# Nanobody mutations against a Ruminococcus XRE-family HTH domain

The target was a DNA-binding transcriptional regulator (XRE-family HTH domain) from Ruminococcus.

Target sequence: MNYGRVRDLREDADITQKEAAEKLFLHLTQYRRYECGESEIPLHIAINIAKLYGVSLDYIAGLSDDKRGLTKSALTAKETTLVNGFRKLSSTDQGRLLERLEVLLGDEE

Starting nanobody, numbered sequentially along the chain: QVQLQESGGGLVQAGGSLRLSCAVSGISVSTTNFYWYRQAPGKQRELVAIIYSDGGIQYADSAKGRFTISRDNTKNTVYLQMDNLKPEDTAVYYCNAFYNDRNYWGQGTQVTVSS

Predicted starting complex, target first:
């Protein structure tokens, strides 16, 4: 599997593969194999790459285009209350809430 | 502007201890990854310890069990406690921050361990 985002993050940070390997406690040869896709990245290494660049693991894996991803730490108290409340609603009431939200967004310019 | 200032180096006998400090300004130690590197004369610099913004910690094999990285959010300072020091620990020790895809380095502090 090719992890092109790992290379892109390193190039955007303007650091060499040697420096990235250093910051991950990896030999340069092994780092190069991970970056180019010759070796699968073990989960603990992928986590450390995510931490190095301050991005989500989902971004590294290509599951999200949002570098930070959605976590409970990314939500405000009000947003957390809204999400938790939404999850407790029936499917019918969820739909009503989403319809109301669309109306409110349409009313605001 | 981001600034890092190391202190706490010096001469110590083998088996002794030192605590290095990295005073940080311009960024918060609680939101940034910090690294301790060292460089002995004639050698490539090497990474000794990491403290991630989330509090996760990693050590080089040479440091495990003897060195402890930590931070104090109130003083905005990163520490490296070095115990059971050996002559091979003799080096200049550097504090490094990696923030917004940029490296910031301190000036280094000399640690000399006599036998």
């Amino acid at each position: 599997m090719n992890y092109g985002r790992v290379r892109d993050l390193r190039e955007d940070a303007d650091i060499t593969q040697k420096e990235a390997a250093e910051k991950l406690f990896l030999h340069l040869t092994q780092y190069r194999r991970y970056e180019c896709g010759e070796s699968e990245i073990p989960l603990h290494i992928a986590i450390n790459i995510a931490k190095l660049y301050g991005v989500s693991l989902d971004y590294i894996a290509g599951l999200s285009d949002d570098k930070r991803g959605l976590t409970k730490s990314a939500l405000t108290a009000k947003e957390t209350t809204l999400v938790n409340g939404f999850r407790k609603l029936s499917s019918t009431d969820q739909g009503r809430l989403l319809e109301r939200l669309e109306v409110l967004l349409g009313d605001e310019e | 502007q981001v600034q890092l200032q190391e202190s706490g180096g010096g001469l110590v006998q083998a088996g002794g201890s030192l605590r290095l400090s990295c005073a940080v300004s311009g960024i918060s130690v609680s939101t940034t990854n910090f690294y301790w590197y060292r460089q002995a004369p004639g050698k490539q610099r090497e990474l000794v310890a990491i403290i991630y913004s989330d509090g996760g910690i990693q050590y080089a094999d040479s440091a495990k069990g003897r060195f402890t990285i930590s931070r104090d959010n109130t003083k905005n300072t990163v520490y490296l406690q070095m115990d059971n020091l050996k002559p091979e620990d003799t080096a200049v020790y550097y504090c490094n921050a990696f923030y917004n895809d940029r490296n910031y380095w301190g000036q280094g502090t000399q640690v000399t361990v006599s036998s």

All structures and effects were computed by comparing predicted interfaces, and none was measured.

## Round 1: Gln58 to Ile

Against the starting design, the first reference, this variant lost on predicted affinity. In CDR2, Gln58 had packed on target Phe25 and hydrogen-bonded to target Asn48. Isoleucine kept the packing but could not form the bond, and binder Ile50 also lost contact with Phe25.

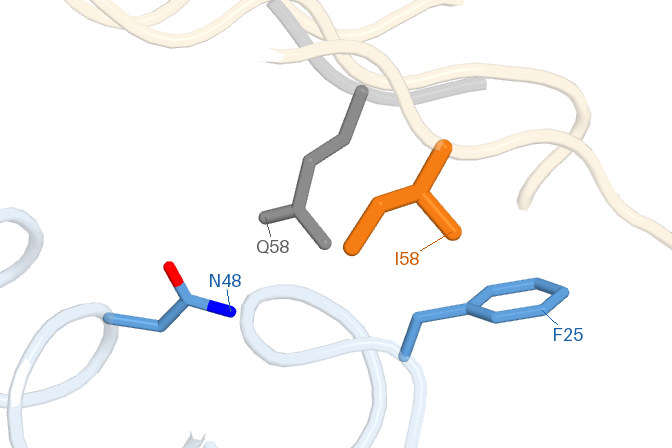
Gln58 to Ile beside target Phe25 and Asn48, with the old side chain gray, the new one orange and target residues blue. Here and below, any dashes link polar atoms that lie close in one sampled model; the description keeps to bonds found in a majority of the models.

## Round 2: Tyr52 to Asn and Asn103 to Glu

The predicted effect of this pair was detrimental. Asn52 in CDR2 gave up the tyrosine's packing on target Lys51. In CDR3, Asn103 had hydrogen-bonded to target Glu19 and Lys23; glutamate formed a salt bridge with Lys23 but brought a like charge near Glu19. Binder Arg45 also lost its salt bridge to target Glu22.

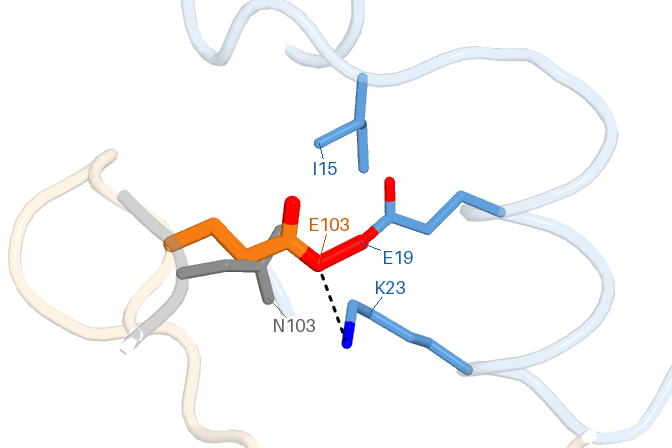
Asn103 to Glu with target Ile15, Glu19 and Lys23.

## Round 3: Tyr52 to His and Phe98 to His

Modelled binding after these mutations was weaker. His52 still packed on target Lys51. Phe98 in CDR3 had lain against target Ala13, Ile15, Lys23, Leu52 and Tyr53, whereas the smaller, more polar histidine reached only Ile15, a plausible source of the loss.

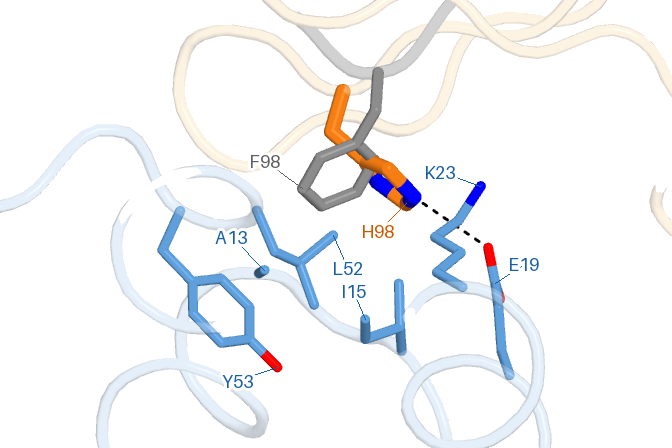
Phe98 to His among target Ala13, Ile15, Lys23, Leu52 and Tyr53.

## Round 4: Tyr35 to Asn

Following this mutation, the nanobody was expected to bind far less tightly. Tyr35 in CDR1 had packed on target Lys23, and with asparagine no reliable complex was predicted. A short amide probably could not replace a ring against the lysine's hydrocarbon stem.

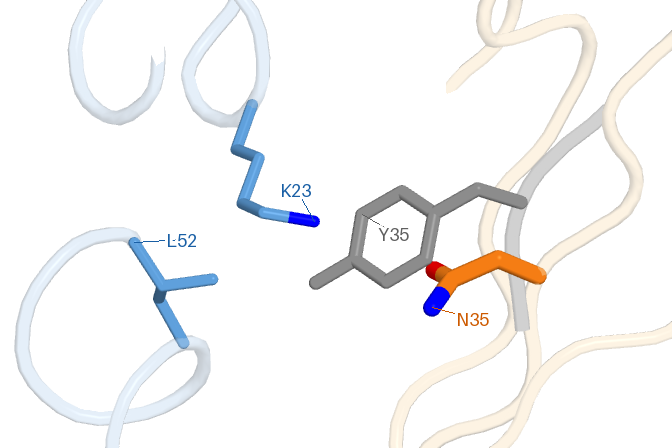
Tyr35 to Asn near target Lys23 and Leu52.

## Round 5: Tyr35 to Asp and Tyr59 to Leu

Against the reference, this variant lost heavily on predicted affinity. Its placement on the target was uncertain. Tyr59 in CDR2 had only grazed target Phe25, so removal of the ring at 35 was again the likelier cause, despite a charge that might have complemented target Lys23.

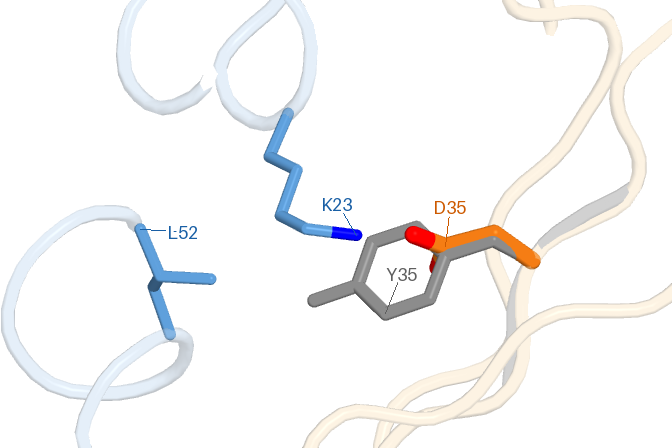
Tyr35 to Asp, overlaid on the earlier design's pose, near target Lys23 and Leu52.

## Round 6: Tyr52 to Trp

This mutation was predicted to be beneficial, and the variant became the reference. Tyrosine had packed only on target Lys51, while the broader indole also reached target Leu24 and Asn48, presumably burying more surface. Binder Asp54 gained packing on Lys51 as well.

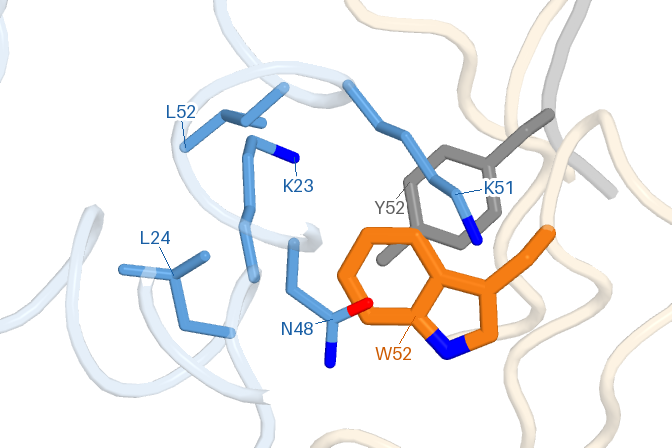
Tyr52 to Trp with target Leu24, Asn48 and Lys51.

## Round 7: Asp101 to Val and Asn103 to Met

Computed binding after these CDR3 mutations was much weaker. Val101 packed on target Ala13, as aspartate had. Met103 exchanged hydrogen bonds to target Glu19 and Lys23 for packing on target Ile15 and Lys23, and binder Tyr35 lost a hydrogen bond to the Lys23 backbone. Nonpolar contact may have been a poor substitute on this charged surface.

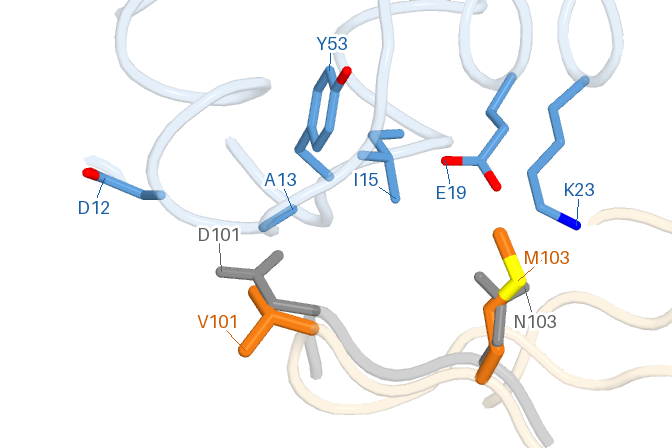
Asp101 to Val and Asn103 to Met with target Ala13, Ile15, Glu19 and Lys23.

## Round 8: Gln58 to Lys and Phe98 to Arg

With these mutations, the nanobody was expected to bind far less tightly. No dependable pose emerged. Charged side chains had replaced both the glutamine against target Phe25 and the ring in the largely nonpolar patch around target Ile15 and Leu52; either could have been disruptive.

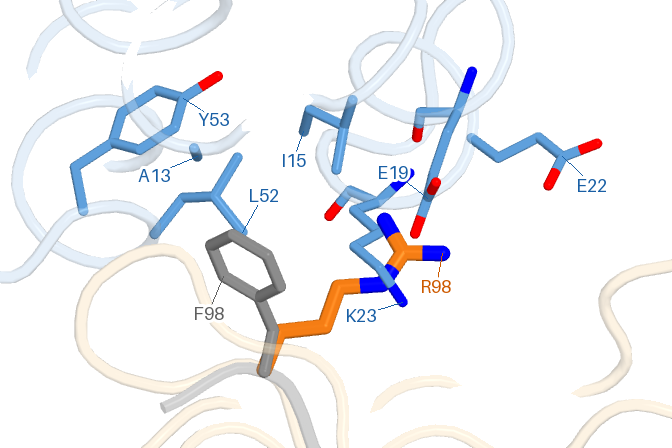
Phe98 to Arg, overlaid on the earlier design's pose, among target Ile15, Lys23 and Leu52.

## Round 9: Asn96 to Arg

This variant fell far behind the reference on predicted affinity. Asn96 in CDR3 had hydrogen-bonded to target Lys23. Arginine gave no trustworthy pose, perhaps because its bulk and positive charge conflicted with that lysine.

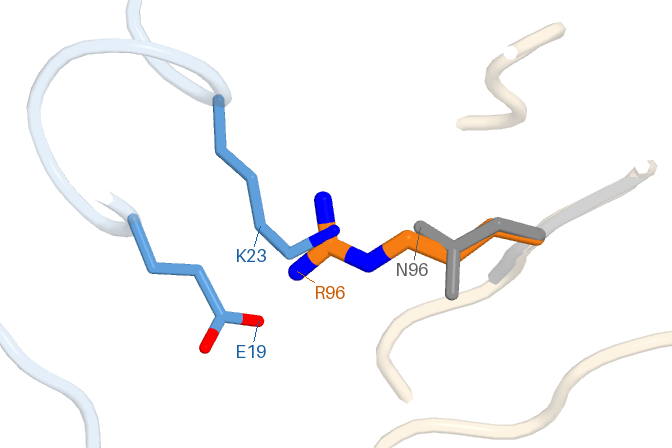
Asn96 to Arg, overlaid on the earlier design's pose, near target Glu19 and Lys23.

## Round 10: Tyr35 to Phe and Trp52 to Asn

The computed verdict on this pair was unfavorable. Phe35 still packed on target Lys23 but lacked the hydroxyl that had bonded to its backbone. Asn52 only brushed target Lys51, abandoning the tryptophan's packing there and on target Leu24 and Asn48. A few contacts gained elsewhere apparently did not compensate.

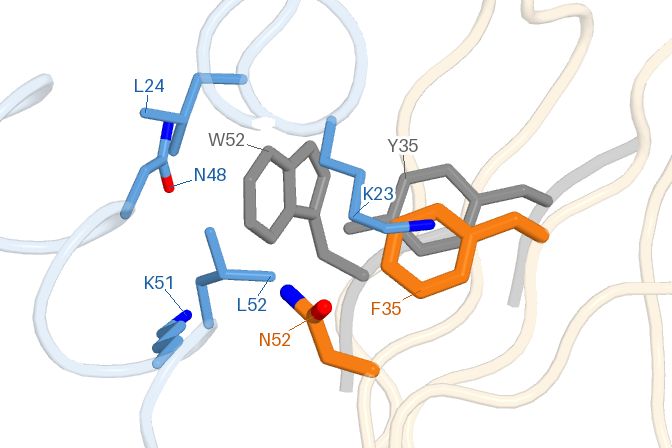
Tyr35 to Phe and Trp52 to Asn with target Lys23, Leu24, Asn48 and Lys51.

## Round 11: Tyr35 to Phe and Asp101 to Gln

Predicted binding after these mutations was stronger, and both entered the reference. Phe35 again kept the packing on target Lys23 without the hydrogen bond. The longer, neutral Gln101 retained contact with target Ala13, packed on target Tyr53 and bonded to its backbone. Binder Trp52 shifted from target Leu24 to Leu52. Neither mutation was isolated, but the result suggested that the hydroxyl at 35 was dispensable and that Asn52 had caused the preceding loss.

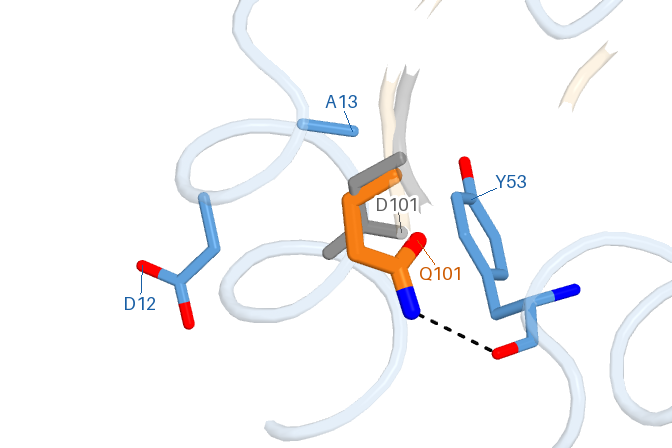
Asp101 to Gln with target Asp12, Ala13 and Tyr53.

## Round 12: Gly56 to Ser and Asn103 to Lys

Following these mutations, the nanobody was expected to bind more tightly, and both were carried forward. In CDR2, Ser56 hydrogen-bonded to target Lys51, where glycine had made no stable contact. Lys103 left target Glu19 and Lys23 for a loop, forming a salt bridge with target Asp14 and bonding to the Ala13 and Asp14 backbone. Binder Phe35 gained packing on target Leu52, although Gln101 lost its contact with Ala13 and its bond to target Tyr53. Either mutation could have driven the gain.

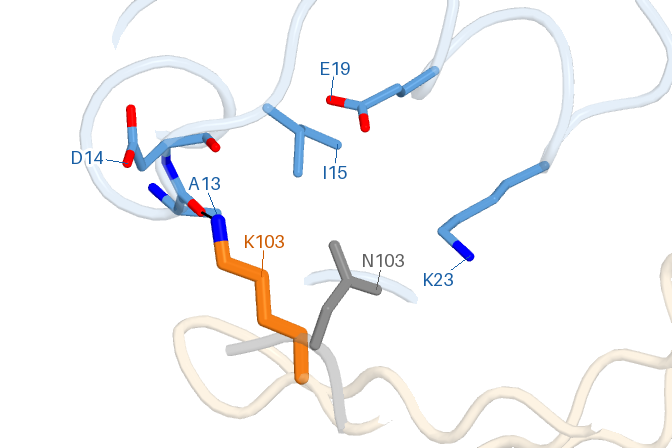
Asn103 to Lys with target Ala13, Asp14, Glu19 and Lys23.

## Round 13: Asp54 to Trp and Tyr99 to Leu

Against the reference, this variant lost substantially on predicted affinity. Trp54 in CDR2 removed the salt bridge to target Lys51 and found no lasting contact. In CDR3, Tyr99 had packed on target Gly54, whereas leucine merely skimmed target Lys51 through Gly54.

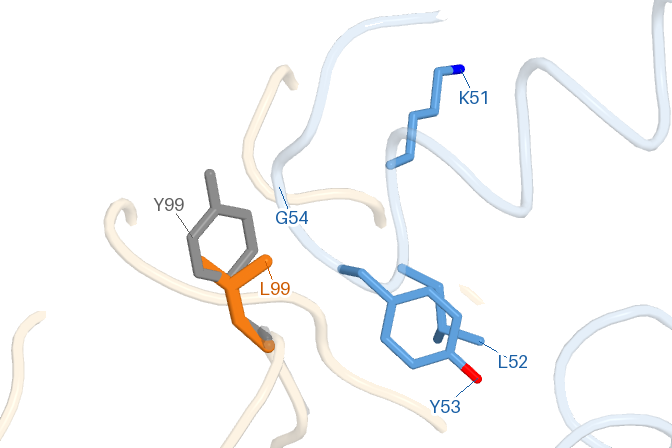
Tyr99 to Leu beside target Lys51, Leu52, Tyr53 and Gly54.

## Round 14: Tyr59 to Phe and Phe98 to Tyr

This pair was predicted to be strongly detrimental. Position 59 remained marginal against target Phe25. Tyr98 bonded to the target Ala13 backbone and packed on Ala13 and Ile15, but lost target Lys23, Leu52 and Tyr53. Accommodating the hydroxyl may have drawn the ring out of place.

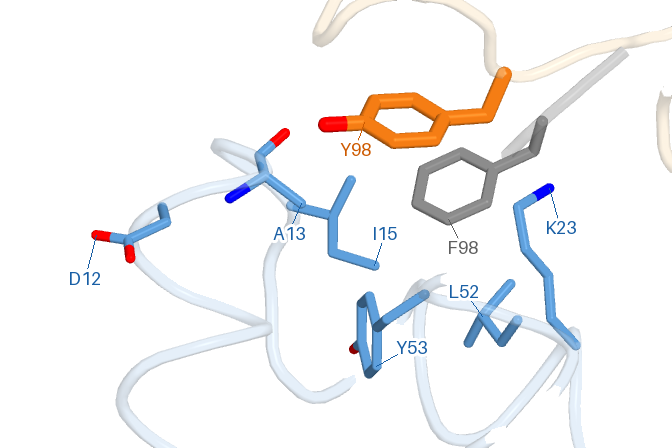
Phe98 to Tyr among target Ala13, Ile15, Lys23, Leu52 and Tyr53.

## Round 15: Phe98 to Pro and Asn100 to Leu

Modelled binding after these CDR3 mutations was far weaker. Neither new residue held a contact. The Phe98 packing disappeared, as did Asn100's packing on target Tyr53 and its main-chain hydrogen bond with target Leu52. Proline may also have distorted the loop.

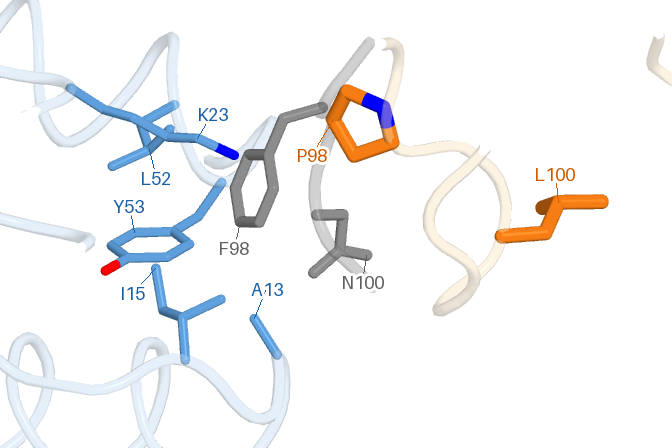
Phe98 to Pro and Asn100 to Leu with target Ile15, Leu52 and Tyr53.

## Round 16: Phe98 to Val

With this mutation, the nanobody was expected to bind much less tightly. Valine reached target Ile15 and Leu52 but not Ala13, Lys23 or Tyr53, and binder Tyr37 and Arg45 lost hold of target Glu22. As a single change, it indicated that nonpolar character was insufficient without the ring's size and shape.

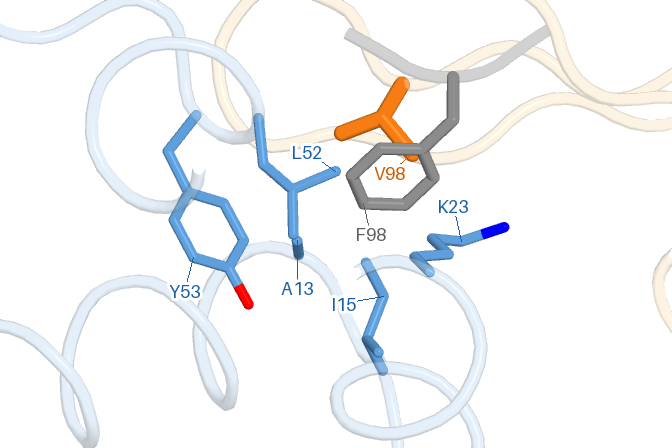
Phe98 to Val among target Ala13, Ile15, Lys23, Leu52 and Tyr53.

## Round 17: Phe98 to Glu and Tyr99 to Asn

This variant trailed the reference widely on predicted affinity. Glu98 formed a salt bridge with target Lys23, but sat near the like-charged target Glu19 and gave up the rest of the ring's packing. Asn99 lost contact with target Gly54.

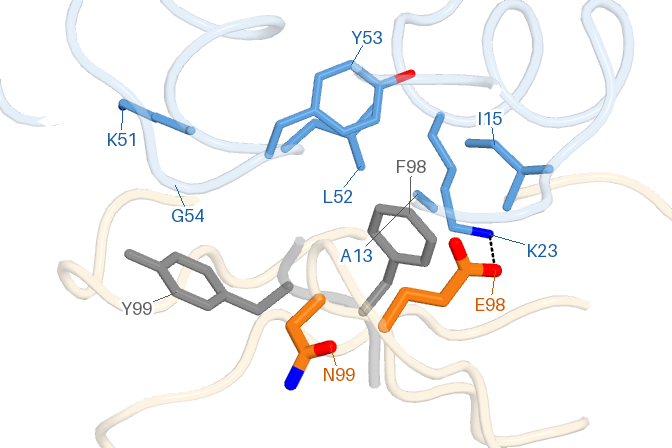
Phe98 to Glu and Tyr99 to Asn with target Ile15, Lys23, Leu52 and Gly54.

## Round 18: Lys103 to Arg

The predicted effect was strongly detrimental. Arginine kept the bond to the target Asp14 backbone and packed on target Ile15, but lost the Ala13 bond and moved its salt bridge from Asp14 to target Glu19. Binder Asn100 lost its contacts with target Leu52 and Tyr53, suggesting that the bulkier group had shifted CDR3.

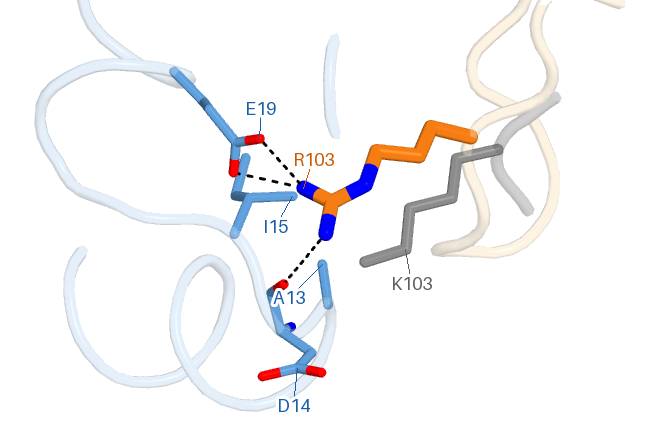
Lys103 to Arg with target Ala13, Asp14, Ile15 and Glu19.

## Final design and target preferences

The best design came from round 12 and carried Tyr35 to Phe, Tyr52 to Trp, Gly56 to Ser, Asp101 to Gln and Asn103 to Lys. Its interface was modelled with confidence, and its predicted binding was far stronger than that of the starting nanobody.

Final sequence: QVQLQESGGGLVQAGGSLRLSCAVSGISVSTTNFFWYRQAPGKQRELVAIIWSDGSIQYADSAKGRFTISRDNTKNTVYLQMDNLKPEDTAVYYCNAFYNQRKYWGQGTQVTVSS

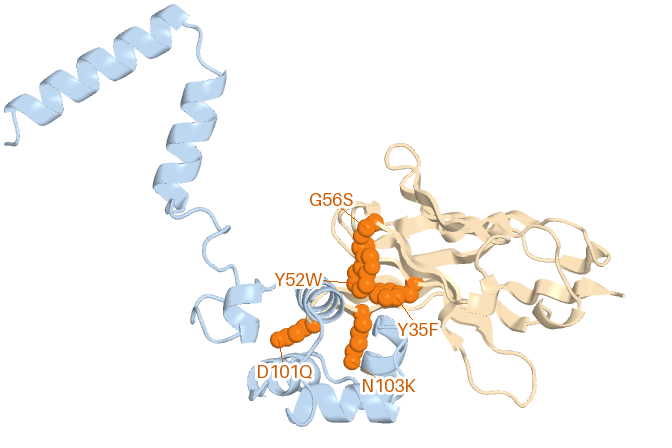
The final complex, with the target pale blue, the binder pale orange and side chains that differ from the start as orange spheres.

The predictions favored three aromatic anchors on the binder: Phe98 in the patch formed by target Ala13, Ile15, Lys23, Leu52 and Tyr53; a ring at 35 against target Lys23; and tryptophan at 52 across target Asn48, Lys51 and Leu52.

Around these, they favored matched polar partners: Asn96 for target Lys23, Asp54 and Ser56 for target Lys51, Gln58 for target Asn48, and Lys103 for the target Asp14 loop. Tyr99, Asn100 and Gln101 completed the CDR3 contacts. The evidence for positions 54, 56 and 99 to 101 came only from paired mutations.

The predictions argued against every replacement tried for Phe98, small polar residues at 35 or 52, isoleucine at 58, and arginine at 96 or 103. Variants that placed glutamate near target Glu19 also fared worse, even when it formed a salt bridge with target Lys23.